User: The target is a DUF427 domain-containing protein from Microbacterium.

Target sequence: MQAVFEGTVIANADDADVVVVEGDRYFPPTSITEGVLQAGSTSDSPSGQGERQSYAIRVGEQDHEDLAWAHLHPSAEAVERAGVDFSGYVAFAPAVTVREGVVPQEGALP

Starting minibinder sequence: NPLALLRGGRLTRRDVRVLLRYLHRTRRRLRRSARARREYHRILMSIIRYARAGLVRLSIASELAVIRFKRAYARAVAANQ

This is the structural model for those sequences.
């Protein structure tokens, strides 16, 4: 499974290692492309899954604010619903394209 | 051998990424093996020690991985008490 922003692969993990929480795909932090995650200008915010930290995504020399987030201390309820502790896993905003583990090789879709 | 990186007396940012990916690949052993828990803890604490001493600066992704793995270790220890 890959996350792609402006033609750059920013995360790449086996599909089995990605956690789905309330429709968002959470990538292991070890699957994030080096140098992509940057400190953003937005501080922590509350969420239904617990405290949420937002990050910028760096592609080239430009930082794109608030395109990624992680939960450092997800709530016990959120962990139970997900079936795994997804602390430190990274999800992406809709502007980031998420693809299944096989990169589309053709320009044609079925 | 990822443990060989710890014997060199230095950890680069690349070494940290290699060690953290190793911890990720071996995470499922934590529940079933005391040897795996000791190795995991040794690697994790070495990374933290180097970062706290200023001997390596962790990327944000590496910091998130450290947070994740600290929680995984603590949970595995609690489950085996």
């Amino acid at each position: 499974m890959q996350a792609v922003f402006e033609g750059t692969v920013i995360a790449n993990a086996d599909d089995a290692d990605v956690v789905v929480v309330e429709g968002d795909r959470y990538f292991p932090p070890t699957s994030i492309t080096e140098g992509v995650l940057q400190a953003g200008s937005t501080s922590d915010s509350p969420s239904g899954q617990g405290e949420r930290q937002s990050y910028a995504i760096r592609v080239g020399e430009q930082d794109h604010e608030d395109l990624a987030w992680a939960h450092l201390h997800p709530s016990a309820e959120a962990v139970e619903r997900a079936g795994v502790d997804f602390s430190g896993y990274v999800a992406f905003a809709p502007a980031v394209t998420v693809r299944e583990g096989v990169v589309p090789q053709e320009g044609a879709l079925p | 051998n990822p443990l060989a990186l710890l014997r060199g007396g230095r950890l680069t940012r690349r070494d940290v990424r290699v060690l953290l990916r190793y911890l990720h690949r071996t995470r499922r052993r934590l529940r079933r093996s005391a040897r795996a828990r000791r190795e995991y803890h040794r690697i994790l604490m070495s990374i933290i020690r180097y970062a706290r001493a200023g001997l390596v600066r962790l990327s944000i992704a590496s910091e998130l991985a450290v947070i994740r793995f600290k929680r995984a270790y603590a949970r595995a220890v609690a489950a085996n008490q």

Model: All structures and binding outcomes here are computed predictions, untested by experiment.

User: In the first trial, the binder takes Arg17 to Lys and Leu64 to Gln. What happens?

Model: It comes out far behind the start in the prediction, with no reliable placement on the target. Originally, Arg17 in binder helix 2 forms a salt bridge with target Glu34, while Leu64 in helix 4 nestles among target Pro29, Tyr55, Ala70 and Gly88. Polar glutamine probably suits that largely nonpolar patch poorly, though either replacement could be responsible. The start remains the current lead.

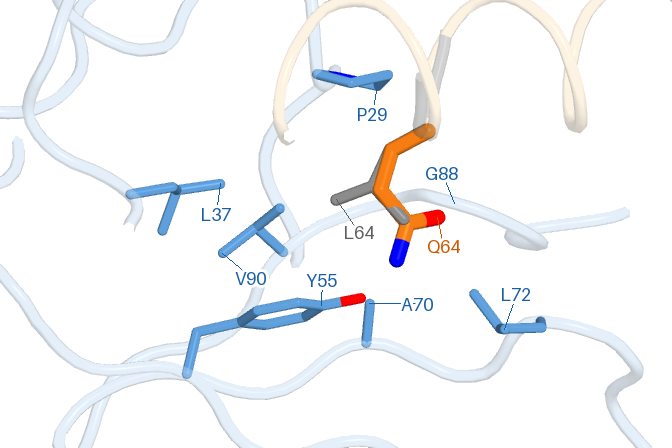
Binder Leu64 to Gln is overlaid on the earlier pose near target Pro29 and Tyr55, with the old side chain gray, the new one orange and target residues blue. Only one of the repeated predictions is pictured each time, with dashes for its possible hydrogen bonds; the discussion ignores those that don't recur across predictions.

User: What about Ile67 to Thr with Phe69 to Leu?

Model: The modelled interaction gets much weaker. In binder helix 4, Ile67 grazes target Leu72 and Phe69 rests against target Thr30; neither new residue keeps a steady contact. Binder His24 also loses its hydrogen bond to target Asp17 and its contact with Thr30, suggesting a wider disturbance.

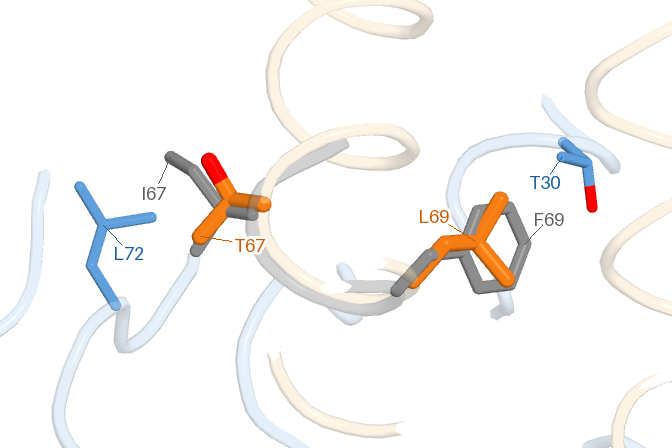
Binder Ile67 to Thr and Phe69 to Leu appear with target Thr30 and Leu72.

User: And Arg27 to Gly with Leu64 to Arg?

Model: This variant is far less likely to bind, by the model, and its position is uncertain. Glycine cannot reproduce binder Arg27's salt bridge to target Asp17 and may loosen helix 2, while arginine brings charge to leucine's nonpolar site. Either could hurt.

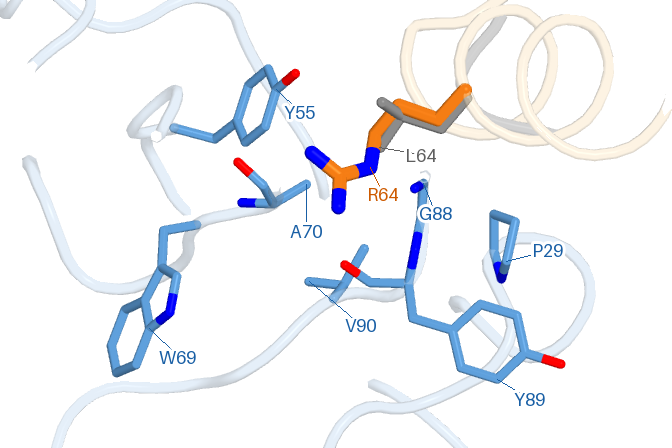
Binder Leu64 to Arg is laid onto the earlier pose beside target Pro29, Tyr55 and Ala70.

User: How do Leu20 to Ile and Leu64 to Val fare?

Model: They fall far behind in the prediction, leaving no dependable complex. Binder Leu20, in helix 2, only brushes target Thr30, so suspicion falls more on position 64. Valine is nonpolar but shorter, and may fail to fill leucine's space, although this pairing cannot establish that.

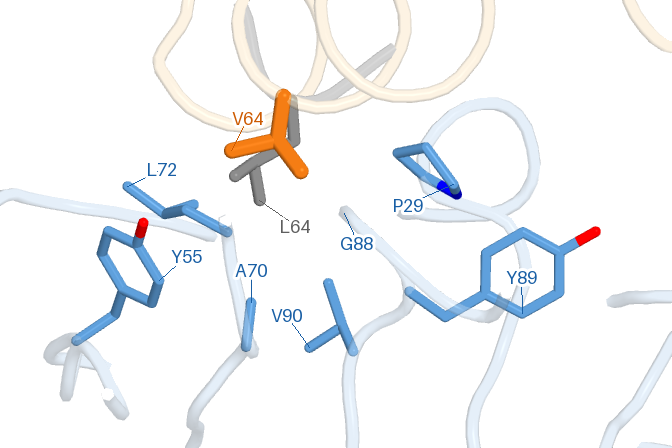
Binder Leu64 to Val is superimposed on the earlier pose near target Pro29, Tyr55 and Gly88.

User: What follows from Arg13 to Ser with Leu64 to Lys?

Model: Predicted binding is much weaker, and the binder has no trustworthy orientation. Its Arg13, in helix 2, has no lasting target contact to lose. The likelier cost is putting charged lysine where leucine meets the rings of target Pro29 and Tyr55.

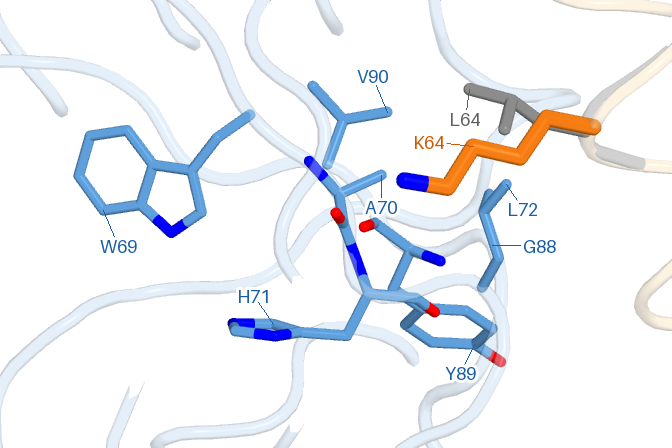
Binder Leu64 to Lys is overlaid on the earlier pose near target Ala70, Gly88 and Val90.

User: And Ala61 to Leu with Leu64 to Ser?

Model: The model makes binding far less likely and gives no convincing arrangement. Binder Ala61, in helix 4, lies against target Ile32, where leucine might crowd. Small, polar serine would probably leave the Leu64 site underfilled.

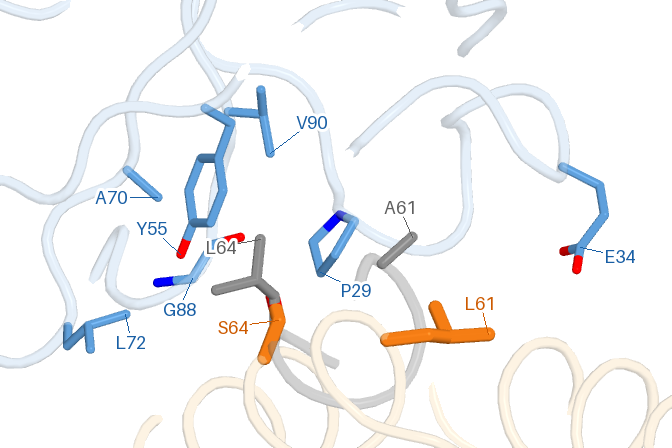
Binder Ala61 to Leu and Leu64 to Ser are laid onto the earlier pose near target Pro29, Glu34 and Tyr55.

User: What does Arg71 to Lys do alone?

Model: It greatly weakens the modelled interaction. Binder Arg71, in helix 4, forms a salt bridge with target Asp85 and a hydrogen bond with Ser87. Lysine keeps the Ser87 contacts and adds hydrogen bonds to target His73 and the Leu72 backbone, but loses the bridge. Arginine's reach and broad charged tip seem to matter beyond charge alone.

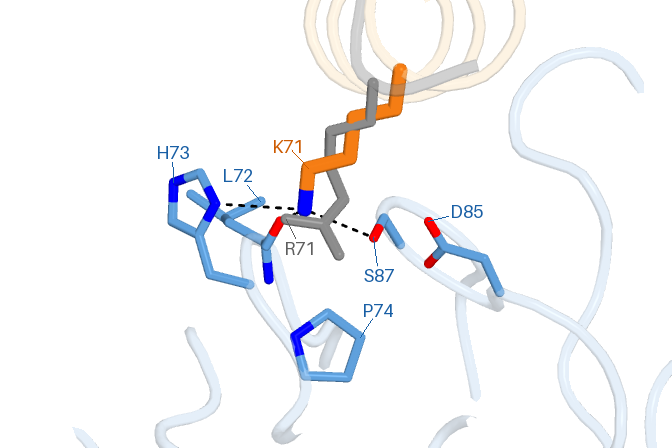
Binder Arg71 to Lys is shown with target Leu72, His73, Asp85 and Ser87.

User: How about Ile60 to Val with Arg71 to Glu?

Model: The pair comes out behind in the prediction. Binder Ile60, in helix 4, touches target Leu37, Gln38, Ala39 and Tyr55; the smaller valine misses Ala39. Glutamate trades the target Asp85 and Ser87 contacts for a hydrogen bond to His73, and Asp85 may repel it. Binder His24 also loses touch with target Thr30.

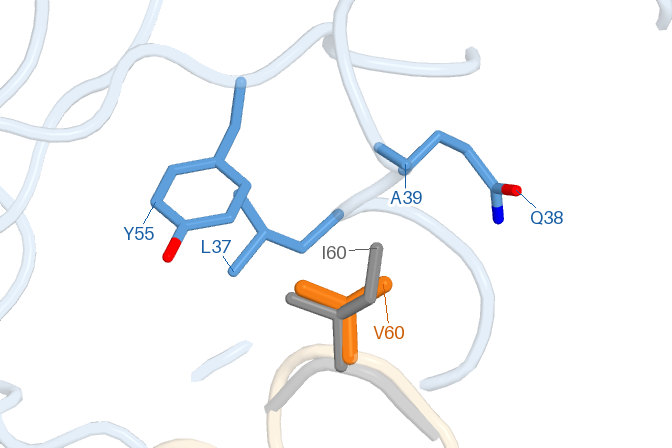
Binder Ile60 to Val appears beside target Leu37, Gln38, Ala39 and Tyr55.

User: What about Phe69 to Leu by itself?

Model: The design is predicted to bind much more weakly, with no reliable docking. Leucine here is thus damaging even without the replacement at binder position 67. Phenylalanine's modest contact with target Thr30 does not explain so large an effect.

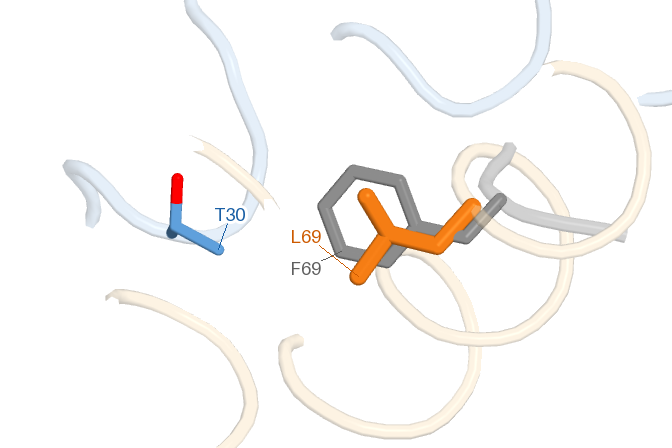
Binder Phe69 to Leu is shown with target Thr30.

User: And Arg17 to Tyr?

Model: The modelled interaction gets weaker. Tyrosine leans on target Thr30 and hydrogen-bonds to its backbone, but the salt bridge to target Glu34 disappears, as does binder His24's contact with Thr30. The new contacts apparently do not repay those losses.

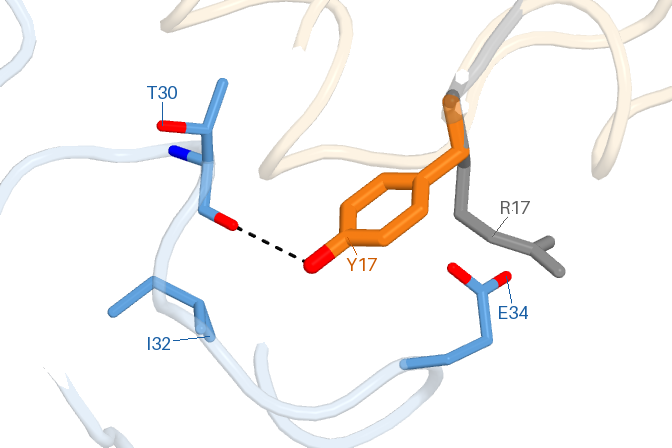
Binder Arg17 to Tyr appears with target Thr30, Ile32 and Glu34.

User: How does His24 to Ser compare?

Model: It is less likely to bind, by the model. Binder His24, in helix 2, hydrogen-bonds to target Asp17 and sits against Pro28 and Thr30, whereas serine, probably too short, only skims Thr30. Binder Arg27 and Ala61 also lose their respective contacts with target Asp17 and Ile32, although binder Arg68 gains contact with target Pro29 and a hydrogen bond to Tyr89.

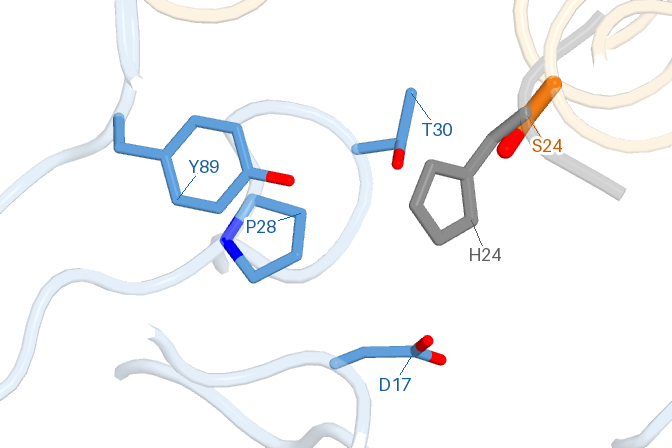
Binder His24 to Ser is shown near target Asp17, Pro28 and Thr30.

User: What happens with Arg31 to Val and Arg68 to Ala?

Model: This trial comes out far ahead in the prediction and becomes the current lead, carrying both replacements forward. Binder Arg68, in helix 4, bonds to the side chain and backbone of target Asp85 and touches Ser87 and Tyr89. Alanine merely grazes target Pro29, Ser87 and Tyr89. Binder position 31, in helix 2, has no steady contact either way. Elsewhere, binder His24 gains packing against target Asp17, and binder Ala61 leaves target Ile32. These contacts do not readily explain the gain. Less crowding or repulsion among the binder's arginines might, but neither replacement can take sole credit.

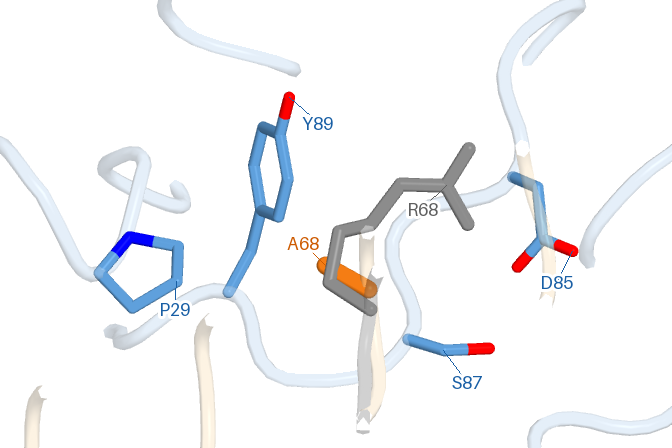
Binder Arg68 to Ala appears with target Pro29, Asp85, Ser87 and Tyr89.

User: From there, what do Arg28 to Lys and Ala68 to Thr do?

Model: Predicted binding is about the same, so neither is kept. In binder helix 2, lysine drops Arg28's salt bridge to target Asp17. Threonine replaces alanine's light contacts with packing against target Tyr89 and a hydrogen bond to the Ser87 backbone. Loss and gain may cancel.

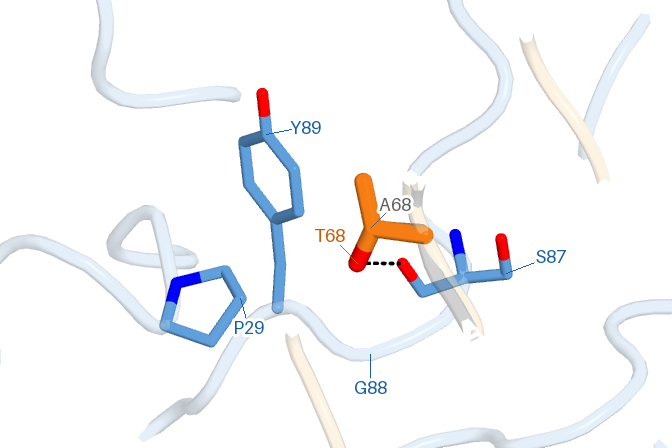
Binder Ala68 to Thr is shown beside target Ser87 and Tyr89.

User: And His24 to Arg with Ile60 to Gln?

Model: The modelled interaction becomes far weaker. Arginine keeps histidine's target partners, with a salt bridge to Asp17, packing at Pro28 and a hydrogen bond to Thr30, but binder Arg27 loses its own Asp17 bridge. Glutamine touches the same residues as isoleucine, yet places a polar amide beside target Leu37 and Tyr55. Competition between arginines or burial of that amide could be the cost.

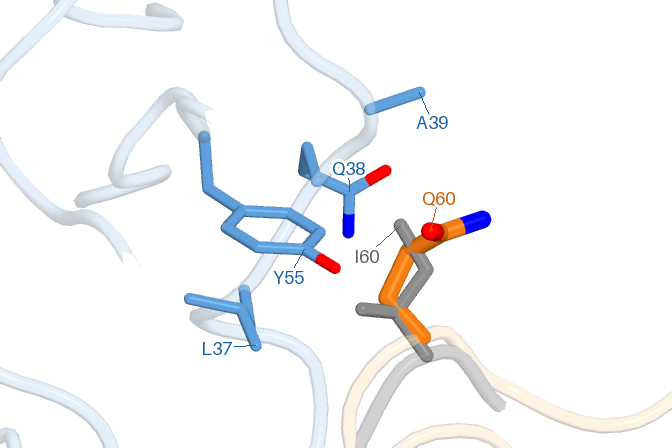
Binder Ile60 to Gln appears among target Leu37, Gln38, Ala39 and Tyr55.

User: What does Phe69 to Ala do?

Model: The variant is predicted to bind more tightly and becomes the current lead. Alanine gives up the ring's contact with target Thr30. Binder Arg21 now rests against that threonine, and binder Ile67 against target Leu72 and Ser87. Binder His24 loses its packing with target Asp17, and binder Arg71 its hydrogen bond to target Ser87. Perhaps a very small side chain lets the helices settle differently. Since leucine fares badly in the starting design, smaller is not simply better.

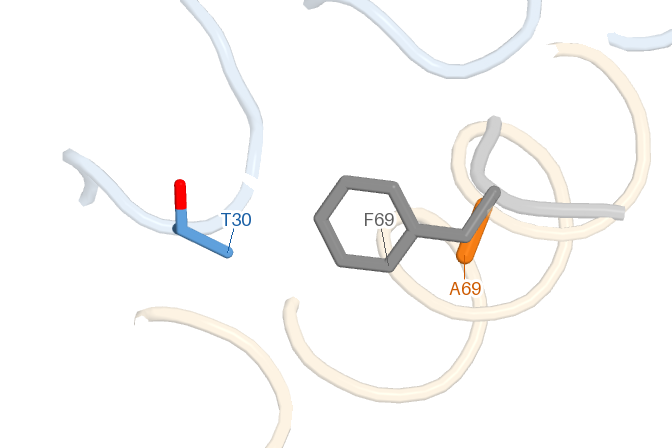
Binder Phe69 to Ala is shown with target Thr30.

User: How about Arg21 to Lys?

Model: It comes out about level in the prediction, and the current lead stays. In binder helix 2, lysine still lies against target Thr30 but lacks arginine's hydrogen bond to its backbone, suggesting that this bond adds little.

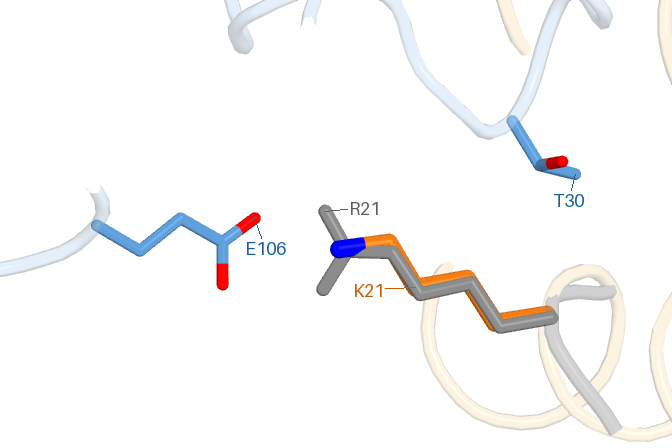
Binder Arg21 to Lys appears with target Thr30 and Glu106.

User: Which variant ranks highest overall?

Model: The one combining Arg31 to Val, Arg68 to Ala and Phe69 to Ala, which is far ahead of the start in the prediction and has a confidently modelled interface.

Its sequence: NPLALLRGGRLTRRDVRVLLRYLHRTRRRLVRSARARREYHRILMSIIRYARAGLVRLSIASELAVIAAKRAYARAVAANQ

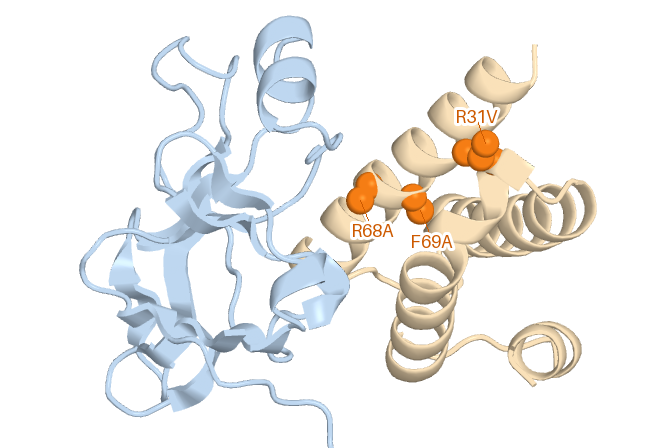
The whole complex shows the target in pale blue and the binder in pale orange, with side chains that differ from the start as orange spheres.

User: What does this target want from a binder?

Model: The predictions favor a nonpolar center on binder helix 4: Leu64 against target Pro29, Tyr55, Ala70 and Gly88, Ile60 beside target Leu37 and Tyr55, and Ile67 against target Leu72. Around it, they favor binder arginines facing target acids: Arg17 with Glu34, Arg27 and Arg28 with Asp17, and Arg71 and Arg75 with Asp85. Binder His24 supplies a hydrogen bond to target Asp17 and packing at Pro28.

On the binder, the predictions also favor alanine at 69, and accept alanine or threonine at 68 and arginine or lysine at 21. They argue against tyrosine at 17, serine at 24, leucine at 69 and lysine at 71. Shorter or polar side chains at 60 and 64 also look best avoided, though that evidence comes entirely from paired replacements.